# Designing a minibinder against dTDP-4-dehydrorhamnose 3,5-epimerase

The target, a bacterial dTDP-4-dehydrorhamnose 3,5-epimerase: MDFIQTGFDELTVIKNTFMRDSRGAFVKRFNDDDFIQNGIAFSMKEQYYSVSQKNVVRGMHFQRPPFEHSKLVYVINGSILDVVLDIRKGSKTYGKFFSIELNENENTSLYIPVGFAHGFKALEDNTLMLYNVSGVYNRECDQGIKWDSIGFNWNISNPVLSDRDRTFIPLSDFETPFHI

The starting design, a 65-residue minibinder: MALFERRKGEYRVRRLTEDPDTPVFEIEAGIFRVKGLGPIPEEVIEQFAAAARRDREQRERERRR

A model of the two together, with the target as the first chain:
């Protein structure tokens, strides 16, 4: 399992362990010893998935303290353009975004530490994205930043958004609850 | 301003934007397609390039089976 540094502290791209034989394939997304050896203490508290059609955009989401969480995300079917924004005030990468394409065939995952806002665009119909999070959902702490206000070019003019995601404030009006 | 590009066989790093205030850079290395705001540290580029090489070598070994 390869842990690839991104230039954003703790934000980690993971090339997952996979094996192929006459029965098919085996993919390992999480191993606690490997994560700990690479400086990641991840304790999964909740798991869910989304199914999105092509050009659906979701984000930019986070939960504020005291319900902040980290995430381990990957694609089981289809592909996404995954985007994160560092909202940790005091970080050397504060206010900067990072993006990676994730798909079902390349066995890659993204570990997203506490203090990032997260979003994605589905690149194919029926894209299944799995989320493993270190804290449970809290309605009052579940917040967001407007998807098209972070300086990232999503290369889309008319995305499909939820009503909730349309209501988020732009980054220019946002005050982060995360300080380091 | 001309867009920056660096190519070294197995990877490519490009500046995608002309706006000096929003410099977006892309790494293309094998299976990895990664973008970020701001210049990418050399050690990060090298990590993605090395991981792409390992992935390619593994895929080649699997094709020989």
């Amino acid at each position: 399992m390869d842990f690839i540094q991104t230039g954003f502290d703790e934000l980690t791209v993971i090339k997952n362990t996979f094996m192929r034989d006459s029965r098919g394939a085996f993919v390992k997304r999480f191993n606690d010893d490997d994560f700990i050896q690479n400086g990641i203490a991840f304790s999964m508290k909740e798991q869910y998935y989304s199914v999105s059609q092509k050009n659906v955009v979701r984000g930019m989401h986070f939960q504020r303290p005291p319900f902040e969480h980290s995430k381990l995300v990957y694609v089981i079917n289809g592909s996404i353009l995954d985007v994160v924004l560092d909202i940790r005030k005091g970080s050397k990468t504060y206010g900067k975004f990072f993006s990676i394409e994730l798909n079902e065939n390349e066995n890659t995952s993204l570990y997203i530490p506490v203090g990032f806002a997260h979003g994605f665009k589905a690149l194919e119909d029926n894209t299944l994205m799995l989320y493993n999070v270190s804290g449970v959902y809290n309605r009052e702490c579940d917040q967001g930043i407007k998807w098209d206000s972070i300086g990232f070019n999503w290369n889309i003019s008319n995305p499909v958004l939820s009503d909730r995601d349309r209501t988020f404030i732009p980054l220019s009006d946002f005050e982060t609850p995360f300080h380091i | 301003m001309a867009l920056f590009e660096r190519r070294k066989g197995e990877y490519r790093v490009r500046r995608l934007t002309e706006d000096p205030d929003t410099p977006v850079f892309e790494i293309e290395a094998g299976i990895f397609r990664v973008k970020g705001l701001g210049p990418i540290p050399e050690e990060v580029i090298e990590q993605f390039a090395a991981a792409a090489r390992r992935d390619r070598e593994q895929r080649e070994r699997e094709r020989r089976r």

The site lay mostly on the target's strands. It combined a hydrophobic surface (I4, V13, F97, F98 and I100) with charged residues (D2, K15, R20 and E101) and a loop running from Q5 to F8. The binder's fourth strand and the loop after it formed backbone hydrogen bonds with target F97, S99 and E101, while its helix lay across target I4 and reached toward F18 and R20.

All structures and effects described here come from a structural model, and are plausible predictions that no experiment has verified. Each mutant carried one substitution and was compared with the running best, which at first was the starting design.

## 1. V34Q

V34Q caused a large decrease in predicted affinity. On the binder's fourth strand, V34 had rested against target F98 and I100. Glutamine kept the contact with F98 but lost I100, and neighbouring binder R33 no longer leaned on target E101. Valine is compact, nonpolar and well suited to a strand, so a longer side chain ending in an amide probably fitted this hydrophobic patch poorly.

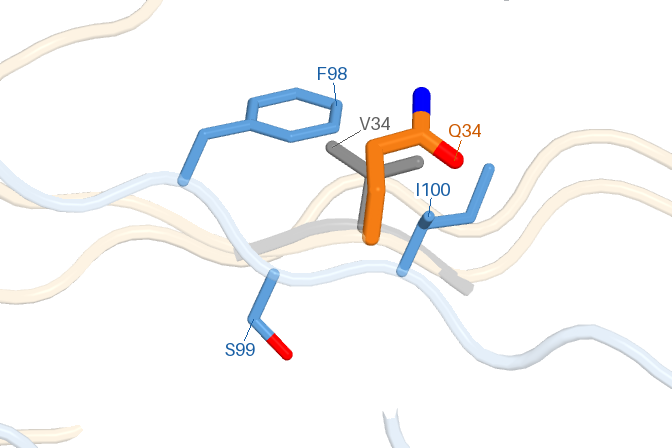
V34Q beside target F98, S99 and I100, with the old side chain in gray, the new one in orange and the target's residues in blue. Only one of the repeated predictions is pictured each time, with dashes for its possible hydrogen bonds; the text counts only contacts that most of the models share.

## 2. R33D

The predicted effect of R33D was strongly negative. Binder R33, also on the fourth strand, had made a backbone hydrogen bond with target E101 and lain against that residue. With aspartate, the model could not place the binder reliably, so the new contacts were unknown. A likely explanation is that aspartate brought negative charge next to a glutamate, while also being a poor strand former.

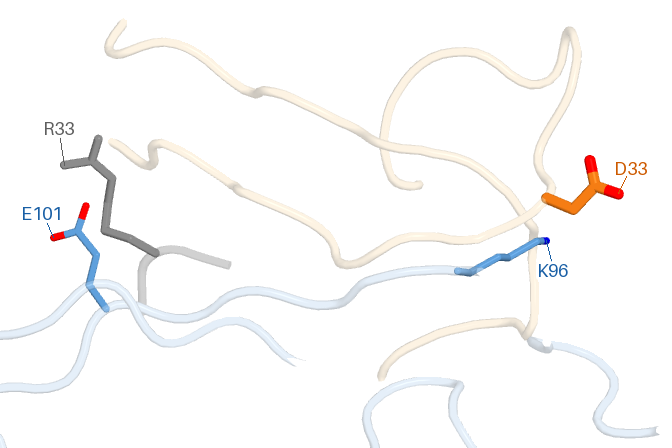
R33D near target K96 and E101, with the mutant laid onto the earlier design's pose.

## 3. F48Y

With F48Y, predicted affinity decreased. F48 projected from the binder's helix onto target I4 and V13, and tyrosine touched the same residues, so the contacts alone did not explain the loss. The added hydroxyl may have been awkward to accommodate, since a polar group in a snug, nonpolar space takes up room and gives up its hydrogen bonds to water.

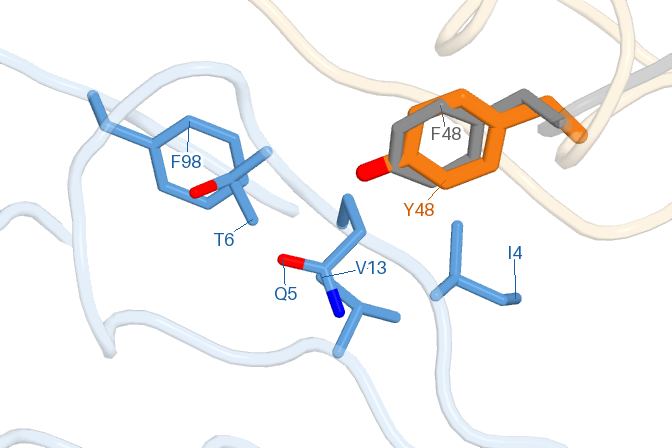
F48Y with target I4, Q5, T6, V13 and F98.

## 4. D55W

Predicted affinity fell sharply with D55W. From the binder's helix, D55 had lain against target K15 and formed a salt bridge with it. The mutant had no dependable bound arrangement. Tryptophan removed the charge that complemented the lysine and added a bulky ring system, and either change could have been responsible.

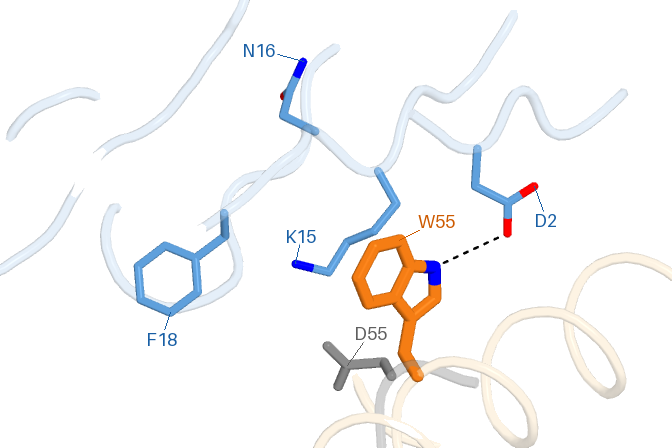
D55W with target D2, K15, N16 and F18.

## 5. R65M

R65M left predicted affinity essentially unchanged. This was the binder's last residue, just beyond the helix, and neither arginine nor methionine made lasting contact with the target. A chain end can often tolerate very different side chains. The running best remained the starting design.

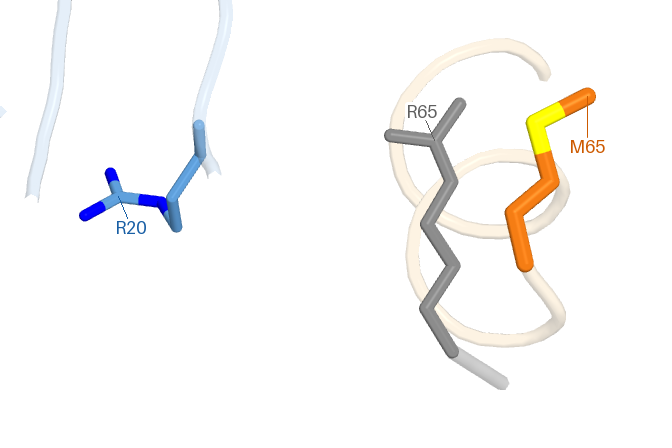
R65M with target R20.

## 6. F32M

F32M had a large negative predicted effect. F32, on the binder's fourth strand, had covered target I4 and V13, the same residues that binder F48 reached from the helix. After the substitution, the binder's position on the target became uncertain. Methionine is hydrophobic too, but it is slender and flexible, which suggests that this spot needed the broad, rigid shape of the ring.

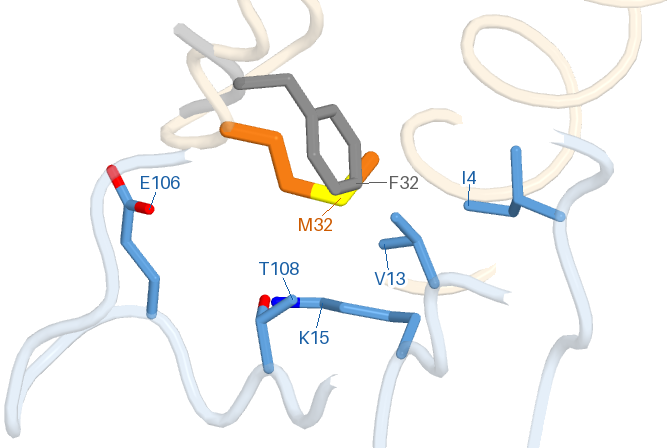
F32M among target I4, V13, K15, E106 and T108.

## 7. L37V

For L37V, the predicted effect was neutral. In the loop after the binder's fourth strand, L37 had touched target K96 and F97 and made a backbone hydrogen bond with F97. Valine preserved all of this, and binder V44 gained a contact with target Q5. The shorter side chain was tolerated but brought no clear advantage, so it was not carried forward.

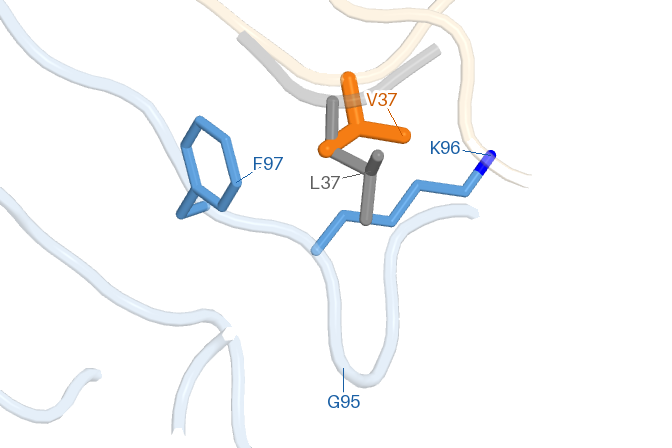
L37V beside target G95, K96 and F97.

## 8. V24W

V24W lowered predicted affinity substantially. V24 sat on the binder's third strand, against the ring of target F97. With tryptophan there, the model failed to settle on a bound position. Although two aromatic rings can pair favorably, a space that suited valine was probably too small for the largest side chain.

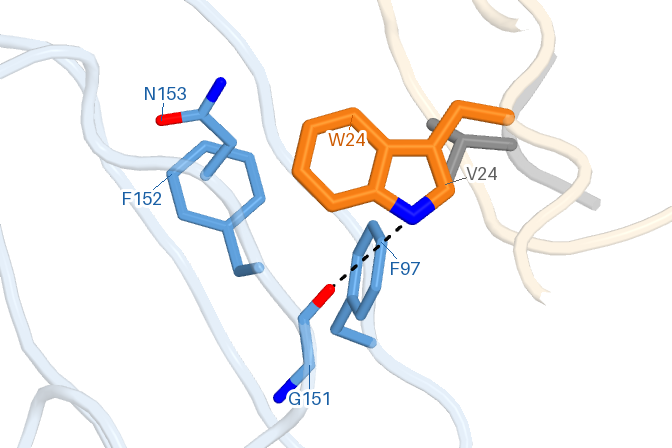
V24W with target F97, G151, F152 and N153.

## 9. L37G

Predicted affinity increased with L37G. Glycine gave up leucine's contacts with target K96 and F97 but retained the backbone hydrogen bond with F97. Lost contacts do not by themselves explain a gain. Glycine can adopt backbone angles that are unfavorable for both leucine and valine, so it may have let the binder's loop sit with less strain, which would also fit the neutral result of L37V. This mutant became the running best, and later mutants carried G37.

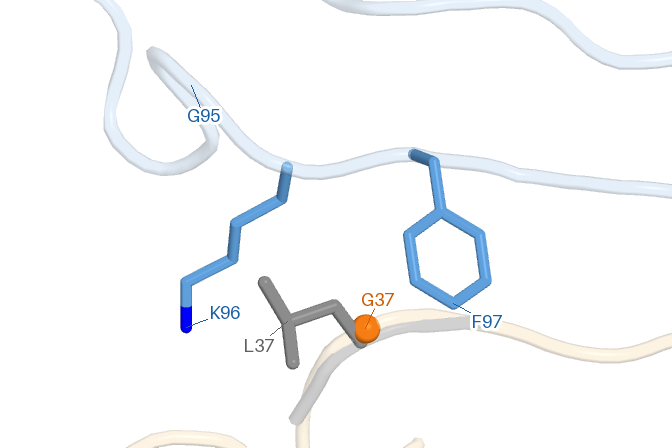
L37G beside target G95, K96 and F97.

## 10. V44E

A steep drop in predicted affinity followed V44E. In the running best, V44 lay near the start of the binder's helix, against target Q5 and T6. No trustworthy placement emerged for the mutant. Those target residues are polar, but neither offers a positive charge, and glutamate probably paid a high price for being partly shielded from water where valine had fitted.

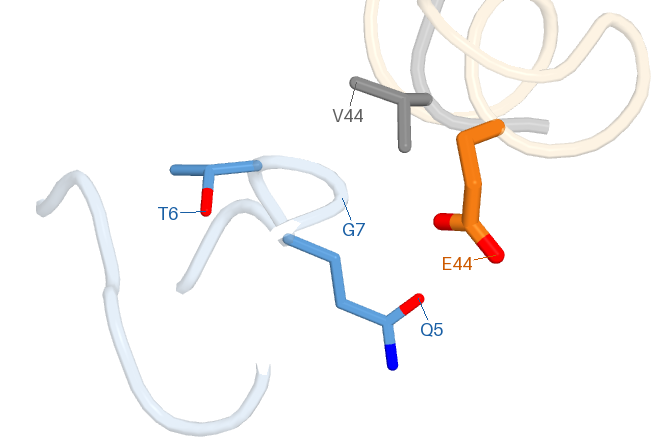
V44E near target Q5, T6 and G7, with the mutant laid onto the earlier design's pose.

## 11. A51G

The predicted effect of A51G was negative and large. The methyl group of A51 had pointed from the binder's helix onto target I4. With glycine, the model no longer gave a well-defined complex. The substitution removed a close hydrophobic contact and probably destabilized the helix as well. Flexibility that may have helped in a loop would be a liability in the middle of a helix.

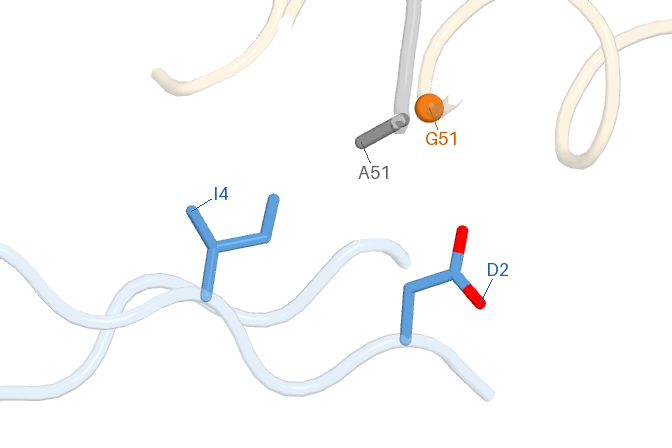
A51G near target D2 and I4, with the mutant laid onto the earlier design's pose.

## 12. R54K

R54K made no appreciable difference to predicted affinity. R54, on the binder's helix, had formed a salt bridge with target D2. Lysine kept that bridge and also lay against the aspartate. Either long, positive side chain appeared to serve, and the running best kept arginine.

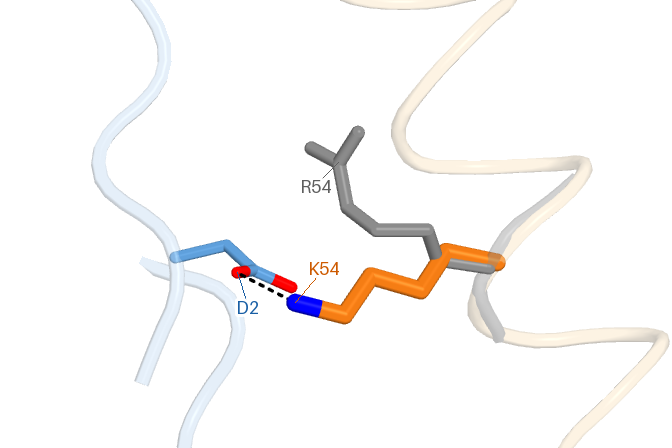
R54K with target D2.

## 13. G36A

G36A had a positive predicted effect. At the end of the binder's fourth strand, G36 had only grazed target F97. Alanine brushed F8, F97 and F98, although these contacts remained faint. Its methyl group may have filled a little space beside the aromatic rings, and alanine may also have steadied the strand by restricting the backbone. This mutant, now carrying G36A/L37G, became the running best.

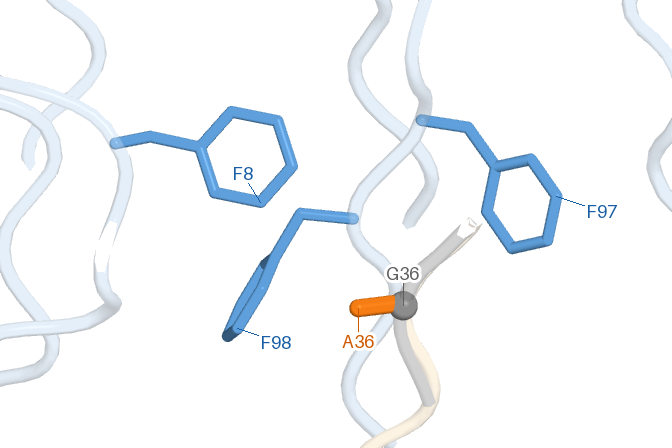
G36A with target F8, F97 and F98.

## 14. E43D

Predicted affinity held about level with E43D. Position 43 was near the start of the binder's helix, and neither glutamate nor aspartate engaged the target consistently. Shortening this side chain while keeping its charge seemed to matter little, and the substitution was not retained.

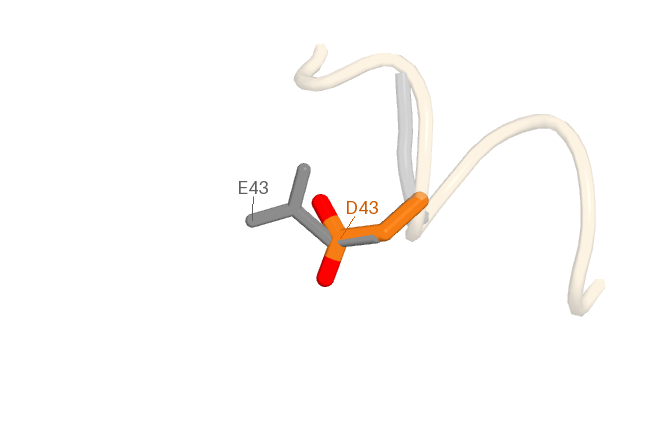
E43D, with no target residue close enough to be drawn.

## 15. E18A

E18A was also neutral in its predicted effect. Binder E18 lay in a loop away from the interface, and it had no persistent target contact before or after the substitution. Removing its charge apparently disturbed nothing that the complex relied on. The running best stayed as it was.

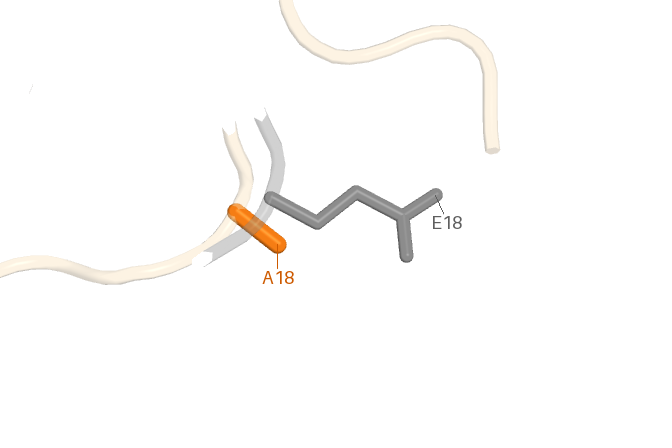
E18A, with no target residue close enough to be drawn.

## 16. F4E

After F4E, predicted affinity was much the same. Binder F4 sat in a loop near the N-terminus, where neither it nor the glutamate held any contact with the target. Even exchanging an aromatic ring for a charge had little consequence this far from the site, and the substitution was not kept.

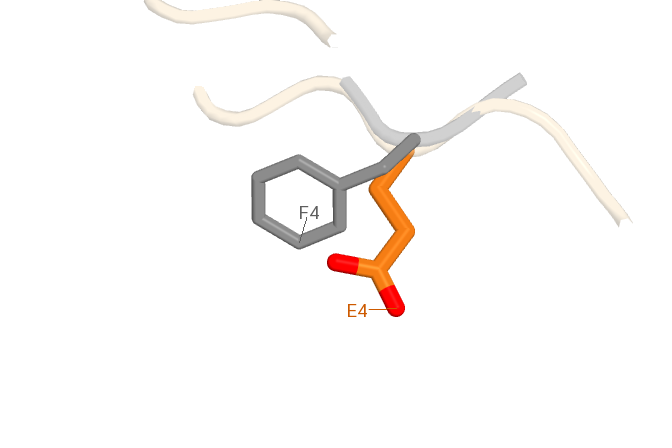
F4E, with no target residue close enough to be drawn.

## 17. F48W

F48W decreased predicted affinity. Tryptophan on the binder's helix still touched target I4, newly reached T6 and F98, and formed a hydrogen bond to the backbone of Q5. Binder K35 also gained a contact with target F152. However, the contact that phenylalanine had made with target V13 disappeared.

Together with F48Y, this suggested a space fitted to phenylalanine, in which a larger ring system bearing a polar group sat less well. The added contacts did not make a better design.

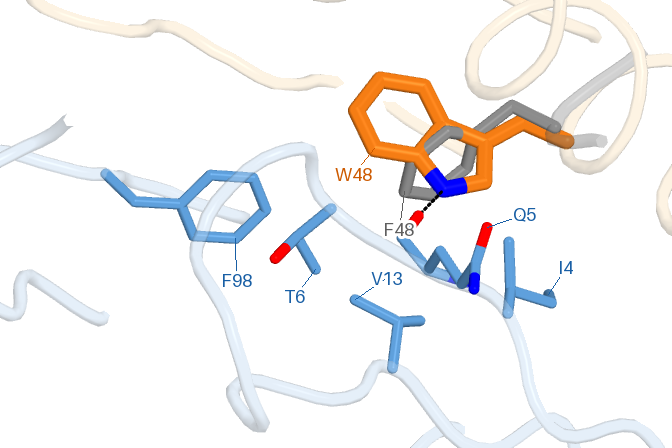
F48W with target I4, Q5, T6, V13 and F98.

## 18. E62S

E62S produced no clear change in predicted affinity. Near the end of the binder's helix, E62 had touched target F18 and formed a salt bridge with R20, and serine kept neither interaction. These contacts lay at the rim of the interface, where competition from water may have made them worth little. The running best kept glutamate.

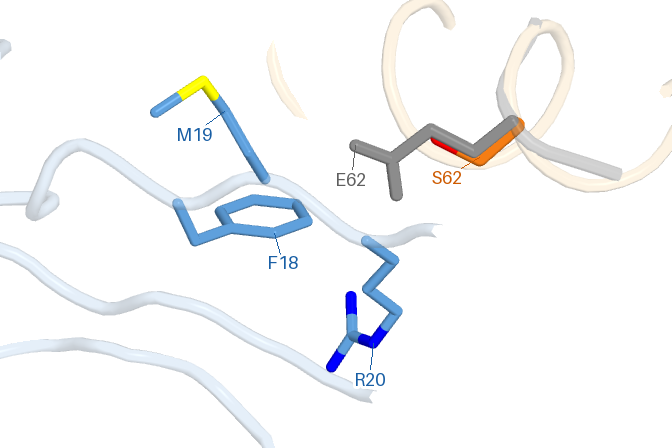
E62S with target F18, M19 and R20.

## The overall best

The best design carried G36A/L37G: MALFERRKGEYRVRRLTEDPDTPVFEIEAGIFRVKAGGPIPEEVIEQFAAAARRDREQRERERRR

Its predicted affinity was far higher than that of the starting design, and its interface was modelled with confidence. The two substitutions were neighbours, where the fourth strand gave way to a loop, and each had brought a predicted gain when introduced. The backbone hydrogen bonds with target F97, S99 and E101 all remained.

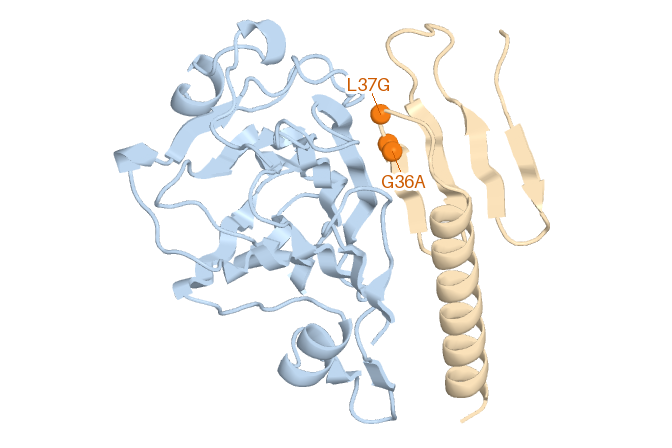
The whole final complex, with the target in pale blue, the binder in pale orange and the side chains that differ from the start as orange spheres.

## What this target wants from a binder

The predictions favored a strand paired with the target's backbone from F97 to E101, supported by closely fitted hydrophobic side chains. Binder F32 and F48 covered target I4 and V13, and phenylalanine was preferred to every alternative tried at either position. Small nonpolar residues completed the fit: binder V34 against target F98 and I100, V24 against F97, V44 against Q5 and T6, and A51 against I4. At the end of the strand, the model favored alanine at binder position 36 followed by glycine at 37.

Among the charged residues, the predictions favored keeping binder R33 beside target E101 and binder D55 opposite target K15. Arginine and lysine served equally at binder position 54, facing target D2. The salt bridge from binder E62 appeared dispensable, and binder positions 4, 18, 43 and 65 tolerated the substitutions tried.

The changes to avoid, according to the predictions, were polar or charged side chains in place of the valines at 34 and 44, extra bulk at 24, 48 or 55, a flexible chain in place of the ring at 32, aspartate at 33, and glycine within the helix at 51.